The target was Glutaredoxin-3 from Pseudomonadota, with the sequence: MAIVEMYKRKKGFCPYCDRAERLLRDNGCDSIRYIYVDEDPDNLEEMLSRSSQRSVPQVFINGQHVGGADALSTAAASGELGRLLSSD

The starting binder was a nanobody (VHH), with the sequence: QVQLVESGGGMVQPGGSLRLSCAASGFTLSDYGMSWVRRAPGKGPEWVSTILGRSGRTSYADSVKGRFTISRDNAKNTLYLQMNSLKPEDTALYYCATVDYFSRRGLKHWGQGTQVTVSS

The predicted pose of the binder on its target:
């Protein structure tokens, strides 16, 4: 099973986060390890350090940075997302 | 001018140990989150470990937890990765990396890397 990590906000409206979650589930992800950037400033600094991005969501699969909702959509369309999620 | 220079790589048998170093210049290493990232042949970059600037909190990829330790020496402005119980799958080019938090673009800085090869 691939290890899927997602940085997001716990509170508030985030349609990009919702779309990212849907893309992951539709491509075979059955569990996501969430890191909430609005609960701990260390989580935000970690996201910045790992991804060089300031916006949520940010998704990692087995340590590989995939990106946010648009990057996930591109990876799903190419078959790369399914490949990443099936590797272990 | 920001510069990162990795060293300490080499060839080692499975079960062996290596300590990687990343000498930083042009900035104060402890002001920023610092990461180790590796690239195995034919694969994309894989995050290994991060130490945060202010808190010093460390985090690790599941594949290296319990075997690798990230640390820094602020007096020497140097980042380290202690790698124990090395496996063939740890074979990769290892880079240290940081992100400029104050830049709108989030400019990444990384070195040329140091090669780690784990084989019988």
């Amino acid at each position: 099973m691939a290890i899927v990590e997602m940085y997001k906000r716990k509170k508030g409206f985030c349609p990009y986060c919702d779309r990212a979650e849907r893309l992951l589930r539709d491509n075979g992800c059955d569990s996501i390890r969430y890191i909430y950037v609005d609960e701990d400033p260390d989580n935000l600094e970690e996201m910045l350090s790992r991804s060089s991005q300031r916006s949520v969501p940010q998704v990692f699969i087995n340590g590989q940075h995939v990106g946010g909702a648009d990057a996930l959509s591109t990876a799903a369309a190419s078959g790369e997302l399914g490949r990443l999620l099936s590797s272990d | 001018q920001v510069q990162l220079v990795e060293s300490g790589g080499g060839m080692v048998q499975p079960g062996g140990s290596l300590r990687l170093s990343c000498a930083a210049s042009g900035f104060t290493l402890s002001d920023y989150g610092m990461s180790w990232v590796r690239r195995a042949p034919g694969k994309g970059p894989e995050w290994v470990s991060t130490i945060l600037g202010r808190s010093g909190r460390t985090s690790y990829a599941d594949s290296v937890k319990g075997r690798f330790t990230i640390s820094r020496d602020n007096a020497k402005n140097t980042l380290y990765l202690q790698m124990n119980s090395l496996k063939p799958e740890d074979t990769a080019l290892y880079y240290c990396a940081t992100v400029d938090y104050f830049s709108r673009r989030g400019l990444k800085h990384w070195g040329q890397g140091t090669q780690v090869t784990v084989s019988s």

All structures and outcomes described here were predicted by computation, and none was measured in an experiment.

The first candidate, Y32E in CDR1 (residues are numbered sequentially along each chain), was predicted to impair binding severely. Tyr32 had only grazed the target's Glu45, and with glutamate in its place no reliable complex was obtained. Repulsion between the two carboxylates, or loss of the aromatic ring, may have been responsible.

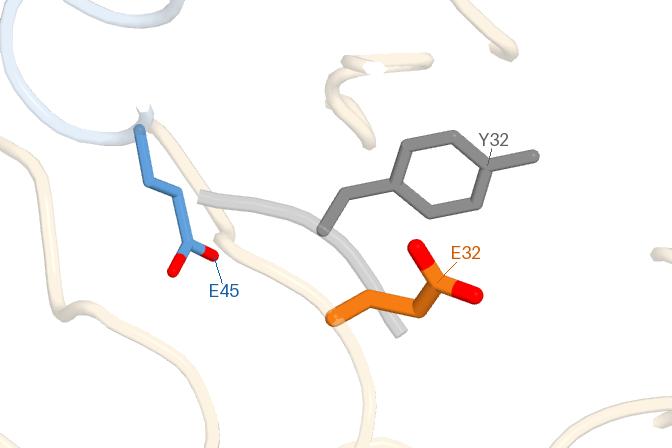
Y32E beside target Glu45, with the old side chain in gray, the new one in orange and the target in blue. These views use one predicted model apiece and draw its polar contacts as dashes; only those that persist from model to model count as bonds in the text.

R57Y, in CDR2, was computed to be highly unfavorable. Arg57 had formed salt bridges with the target's Asp40 and Glu46, rested against Asp42 and hydrogen-bonded to Asn43. Neutral tyrosine cannot offer this acidic patch a countercharge, which may explain why the candidate could not be placed with confidence.

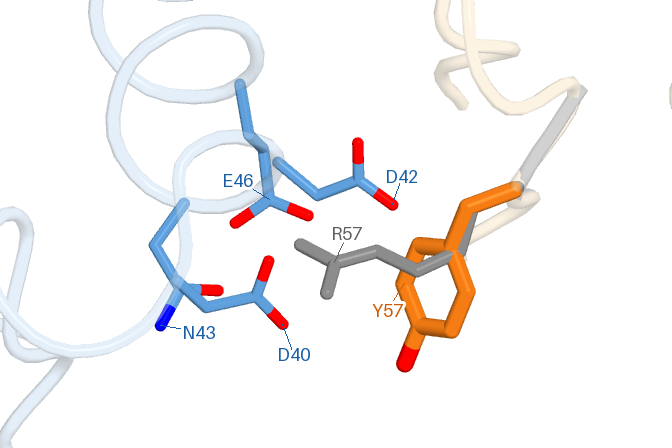
R57Y overlaid on the parent pose, with target Asp40, Asp42, Asn43 and Glu46.

The CDR1 substitution S35M was predicted to impair binding strongly. Ser35 had lain just within reach of the target's Ser49, whereas the methionine variant had no dependable binding mode. The longer side chain probably needed more room than the site offered.

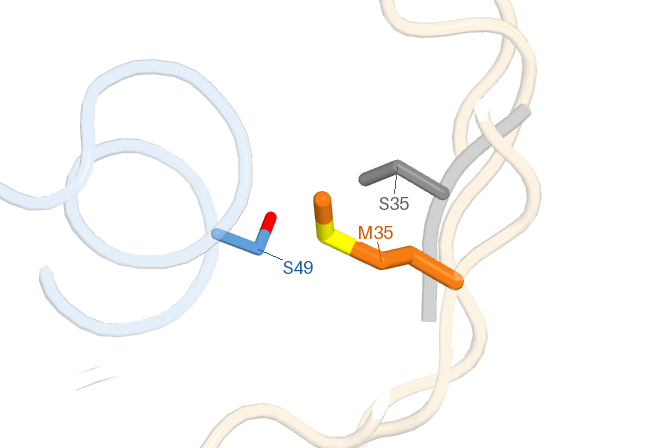
S35M beside target Ser49.

In CDR2, T50Q was also computed to be very unfavorable. Thr50 had brushed the target's Ser49 and Arg50, and glutamine left the arrangement of the complex uncertain. Despite its marginal contacts, the position may have depended on the compact shape of threonine.

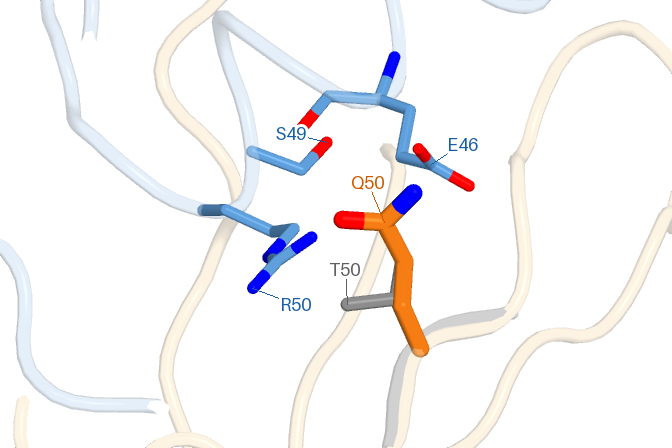
T50Q overlaid on the parent pose, with target Glu46, Ser49 and Arg50.

G106H, in CDR3, was predicted to improve binding. Gly106 had made only glancing contact with the target's Ser52, while His106 lay against the target's Arg54 and hydrogen-bonded to it. An imidazole ring supplies both a flat surface and polar nitrogens, so the gain plausibly came from engaging this arginine where there had been no side chain. This candidate became the parent sequence.

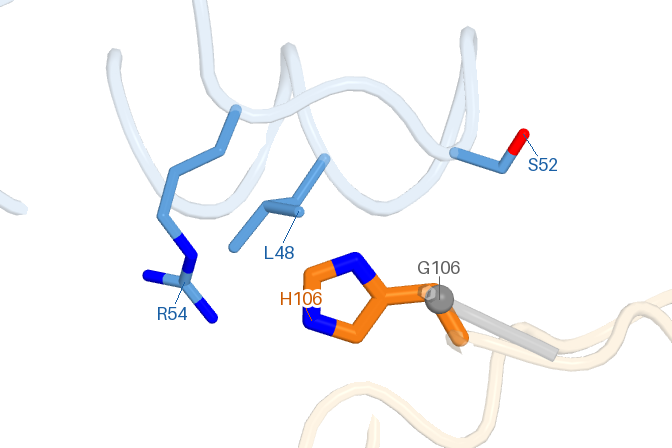
G106H with target Leu48, Ser52 and Arg54.

Against the new parent sequence, R57H was computed to be strongly unfavorable. No trustworthy complex emerged once the arginine bridging the target's Asp40 and Glu46 was gone. Histidine is shorter and mostly uncharged at neutral pH, and probably could not serve either carboxylate as well.

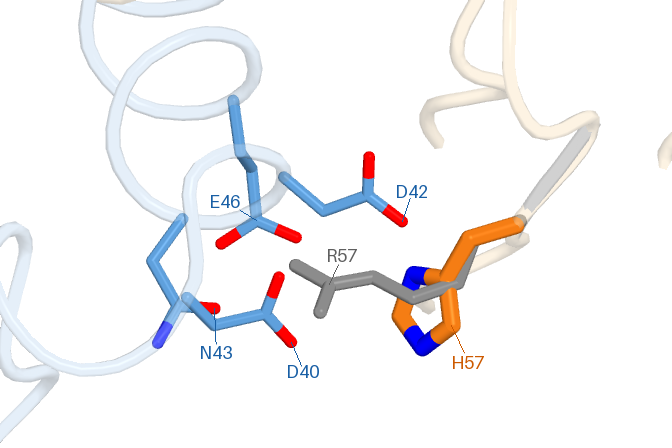
R57H overlaid on the parent pose, with target Asp40, Asp42, Asn43 and Glu46.

The CDR3 substitution Y101K left predicted binding essentially unchanged and was not retained. In the parent sequence, Tyr101 hydrogen-bonded to the target's Glu45 and packed against Glu45 and Leu48. Lysine kept only the Leu48 contact, while the binder's Val99 gained packing on that same leucine. This packing, or a positive charge near an acidic surface, may have offset the loss.

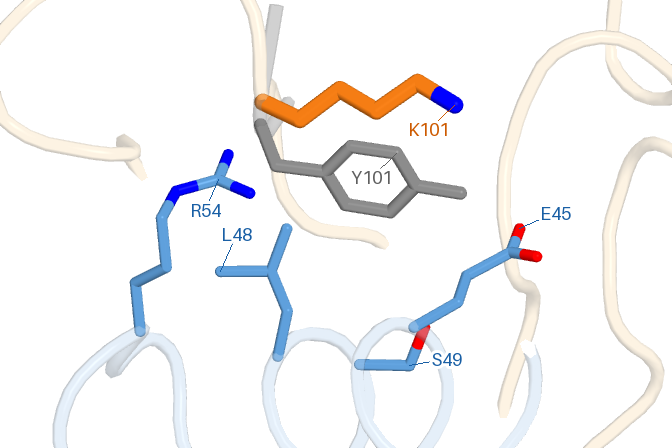
Y101K with target Glu45, Leu48, Ser49 and Arg54.

L52K, in CDR2, was predicted to impair binding greatly. Leu52 had lain across the target's Asp42, Glu45 and Glu46, and the lysine variant found no well-defined position. Although these neighbors are acidic, the site apparently called for a shape that fitted their aliphatic portions more than for an opposite charge.

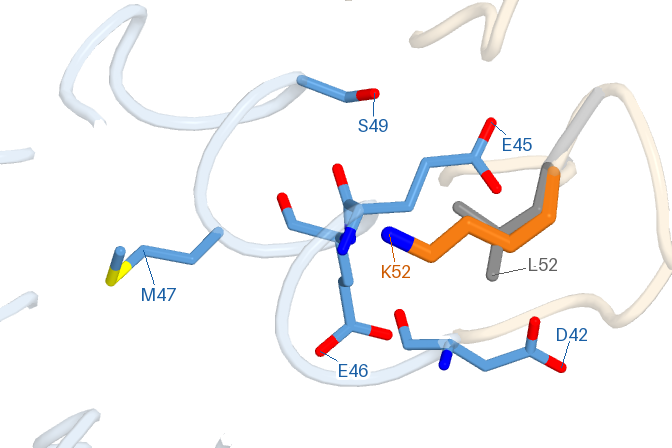
L52K overlaid on the parent pose, with target Asp42, Glu45, Glu46, Met47 and Ser49.

The conservative substitution R57K was computed to be unfavorable, though less so than the earlier replacements of Arg57. Lys57 still touched the target's Asp42, but lost the salt bridges to Asp40 and Glu46 and the hydrogen bond to Asn43. Charge alone thus seemed insufficient without the reach and multiple donors of the guanidinium group.

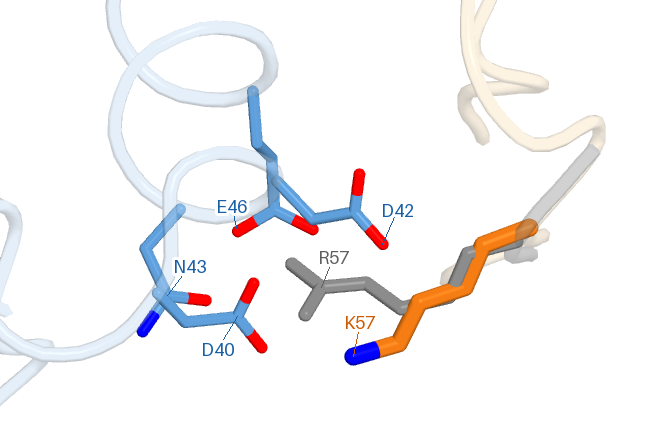
R57K with target Asp40, Asp42, Asn43 and Glu46.

For V99D, in CDR3, the computed effect was highly unfavorable. Val99 had nestled against the target's Ser49 and Ser52, and aspartate gave no credible docking arrangement. A likely cost was stripping water from a carboxylate in a space suited to a small nonpolar group.

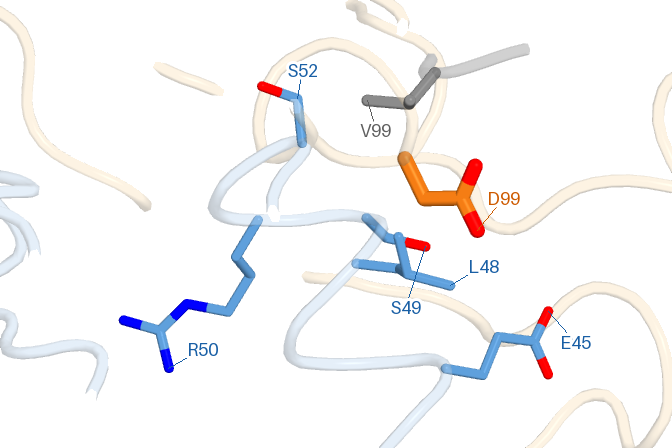
V99D overlaid on the parent pose, with target Glu45, Leu48, Ser49, Arg50 and Ser52.

S59R, in CDR2, was predicted to impair binding severely. The hydrogen bond from Ser59 to the target's Glu46 gave way to packing and a salt bridge with that residue. However, the binder's Arg57 lost its own bridge to Glu46 and its hydrogen bond to Asn43, while gaining a bridge to Asp42. The two arginines appeared to compete, so that the new ion pair disrupted a more valuable network.

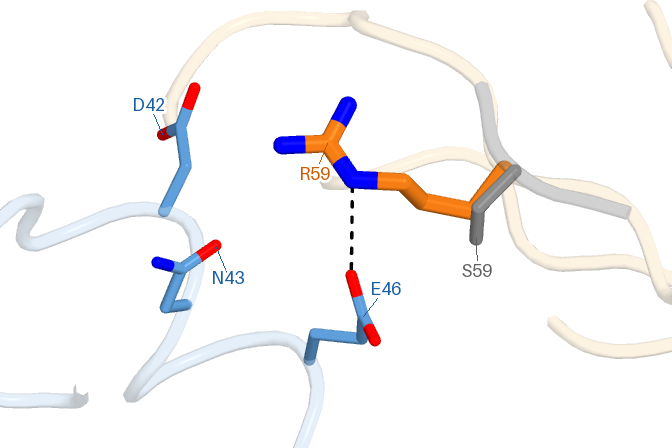
S59R with target Asp42, Asn43 and Glu46.

In the same loop, S55H was computed to be very unfavorable. Ser55 had hydrogen-bonded to the target's Asp42, and with histidine the complex could not be modelled reliably. The ring was perhaps too bulky to reproduce the close approach of a hydroxyl.

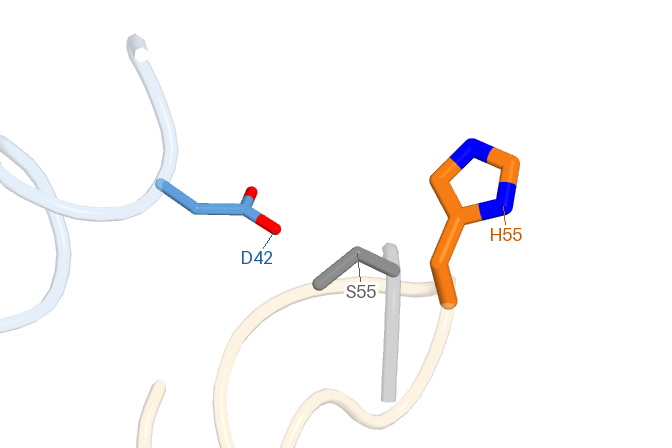
S55H overlaid on the parent pose, with target Asp42.

Binding was predicted to be greatly impaired by R57T, which left the binder's placement unresolved. Short, neutral threonine presumably could not span the target's Asp40, Asn43 and Glu46 as arginine had.

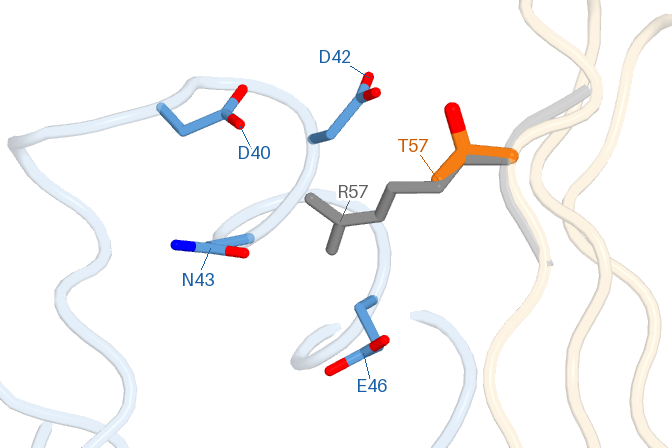
R57T overlaid on the parent pose, with target Asp40, Asp42, Asn43 and Glu46.

The candidate carrying L52H was computed to be strongly unfavorable. Leucine had packed against the target's Asp42, Glu45 and Glu46, but histidine yielded no convincing complex. As with lysine, a more polar side chain of different shape seemed a poor substitute.

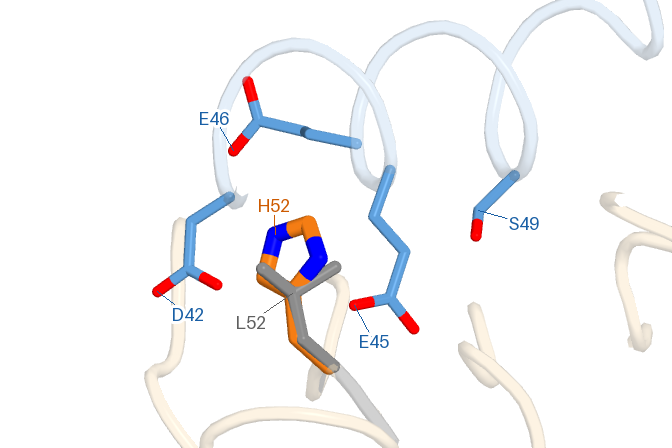
L52H overlaid on the parent pose, with target Asp42, Glu45, Glu46 and Ser49.

M34S, in CDR1, was predicted to improve binding. Neither methionine nor serine made a persistent contact with the target, so the contacts did not explain the gain. This position usually points into the antibody domain, making an indirect effect on the loops conceivable. M34S joined G106H in the parent sequence.

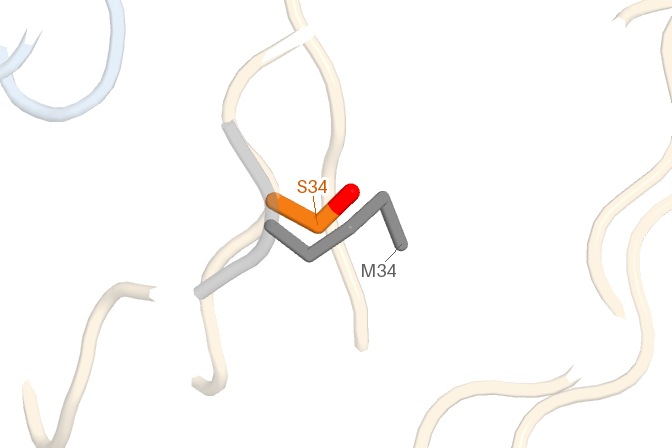
M34S, with no target residue near enough to be drawn.

Introduced again, now alongside Ser34, L52H was still predicted to impair binding severely. The bound orientation was once more uncertain, suggesting that the change in CDR1 had not relieved the need for leucine against the target's Asp42, Glu45 and Glu46.

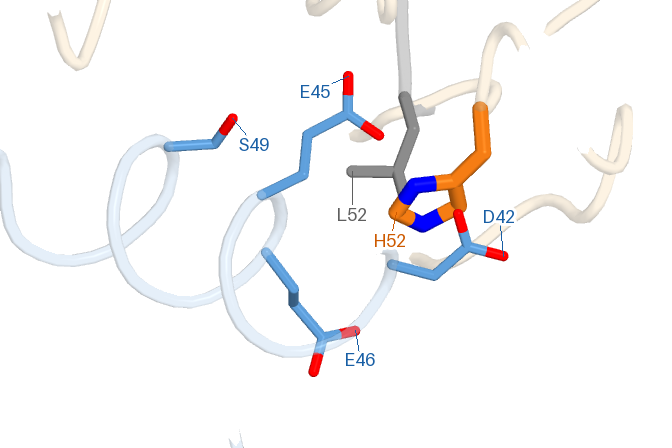
L52H with target Asp42, Glu45, Glu46 and Ser49.

V99L was computed to be highly unfavorable. Leucine preserved valine's contact with the target's Ser52 but exchanged Ser49 for Leu48. Taken with V99D, this suggested that the position required small size as well as nonpolar character, since even one additional carbon was poorly tolerated.

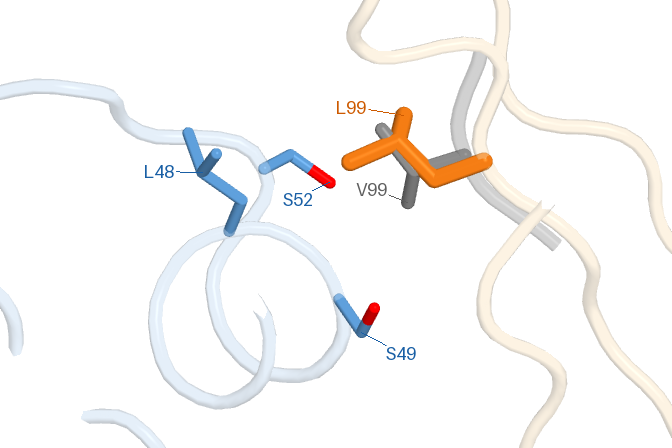
V99L with target Leu48, Ser49 and Ser52.

T50I was predicted to impair binding strongly. Where threonine had scarcely met the target's Ser49 and Arg50, isoleucine packed against its Glu46, and the binder's Arg54 gained contact with the target's Pro41. The added hydrophobic bulk may have crowded a carboxylate on which CDR2 relied. Both replacements tried here were larger than threonine and lacked its hydroxyl.

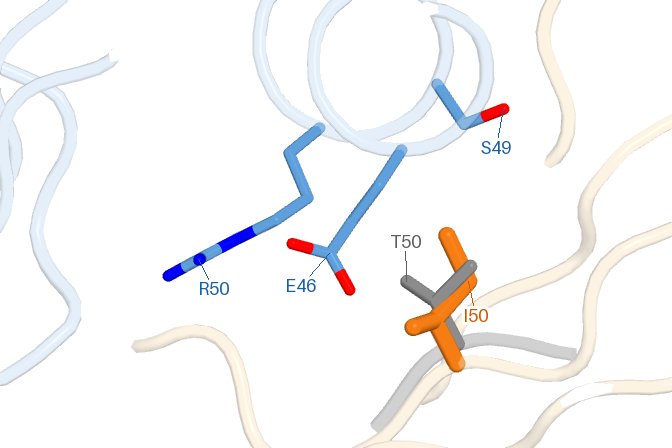
T50I with target Glu46, Ser49 and Arg50.

In CDR1, G33S was computed to be very unfavorable. Gly33 had only skimmed the target's Glu45 and Ser49, whereas serine hydrogen-bonded to Glu45. The binder's Ser35 also gained a hydrogen bond to target Ser49, and His106 reached target Leu48, but Val99 lost its packing on target Ser52. Adding a side chain may have shifted the interface at a cost the new contacts could not repay.

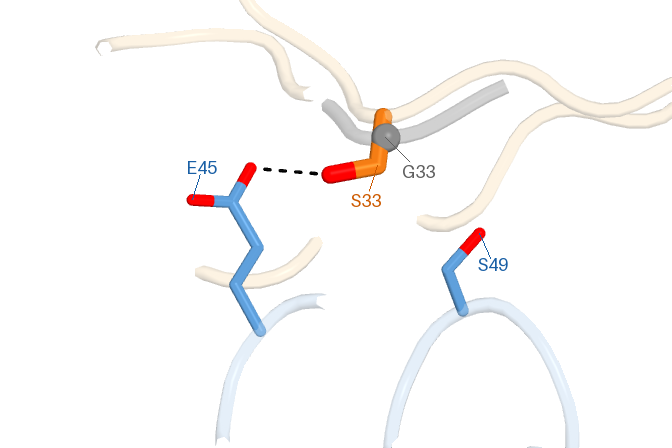
G33S with target Glu45 and Ser49.

The best design overall was M34S/G106H, predicted to bind far better than the starting nanobody, with the sequence: QVQLVESGGGMVQPGGSLRLSCAASGFTLSDYGSSWVRRAPGKGPEWVSTILGRSGRTSYADSVKGRFTISRDNAKNTLYLQMNSLKPEDTALYYCATVDYFSRRHLKHWGQGTQVTVSS

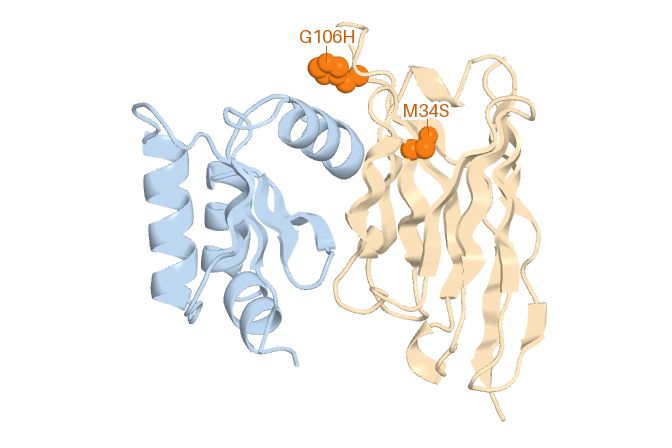
The final complex, with the target in pale blue, the binder in pale orange and the side chains of M34S/G106H as orange spheres.

The predictions favored a binder whose CDR2 closely matched the target's acidic stretch from Asp40 to Glu46. That meant arginine at binder position 57 for its salt bridges and hydrogen bond, leucine at 52 for packing, and small hydroxyl side chains at 55 and 59, with the Gly53 backbone bonding to target Glu45. In CDR3, they favored a compact valine at 99 and a histidine at 106 facing target Arg54, while position 101 accepted tyrosine or lysine. Serine was preferred to methionine at 34, without steady contact.

The framework also took part, although no substitution tested it. The binder's Glu46 and Trp47 met target Gly63, Trp47 lay against target Arg50, and Asp62 engaged target Ile3 and Arg33, with the binder's like-charged Lys65 near that arginine.

The predictions argued against enlarging binder positions 33, 35, 50, 55 and 99, placing acids at 32 or 99, and adding positive charge at 52 or 59 merely because the opposing surface was acidic. They favored a new contact that left the Arg57 network and the fit of Val99 against target Ser49 and Ser52 intact.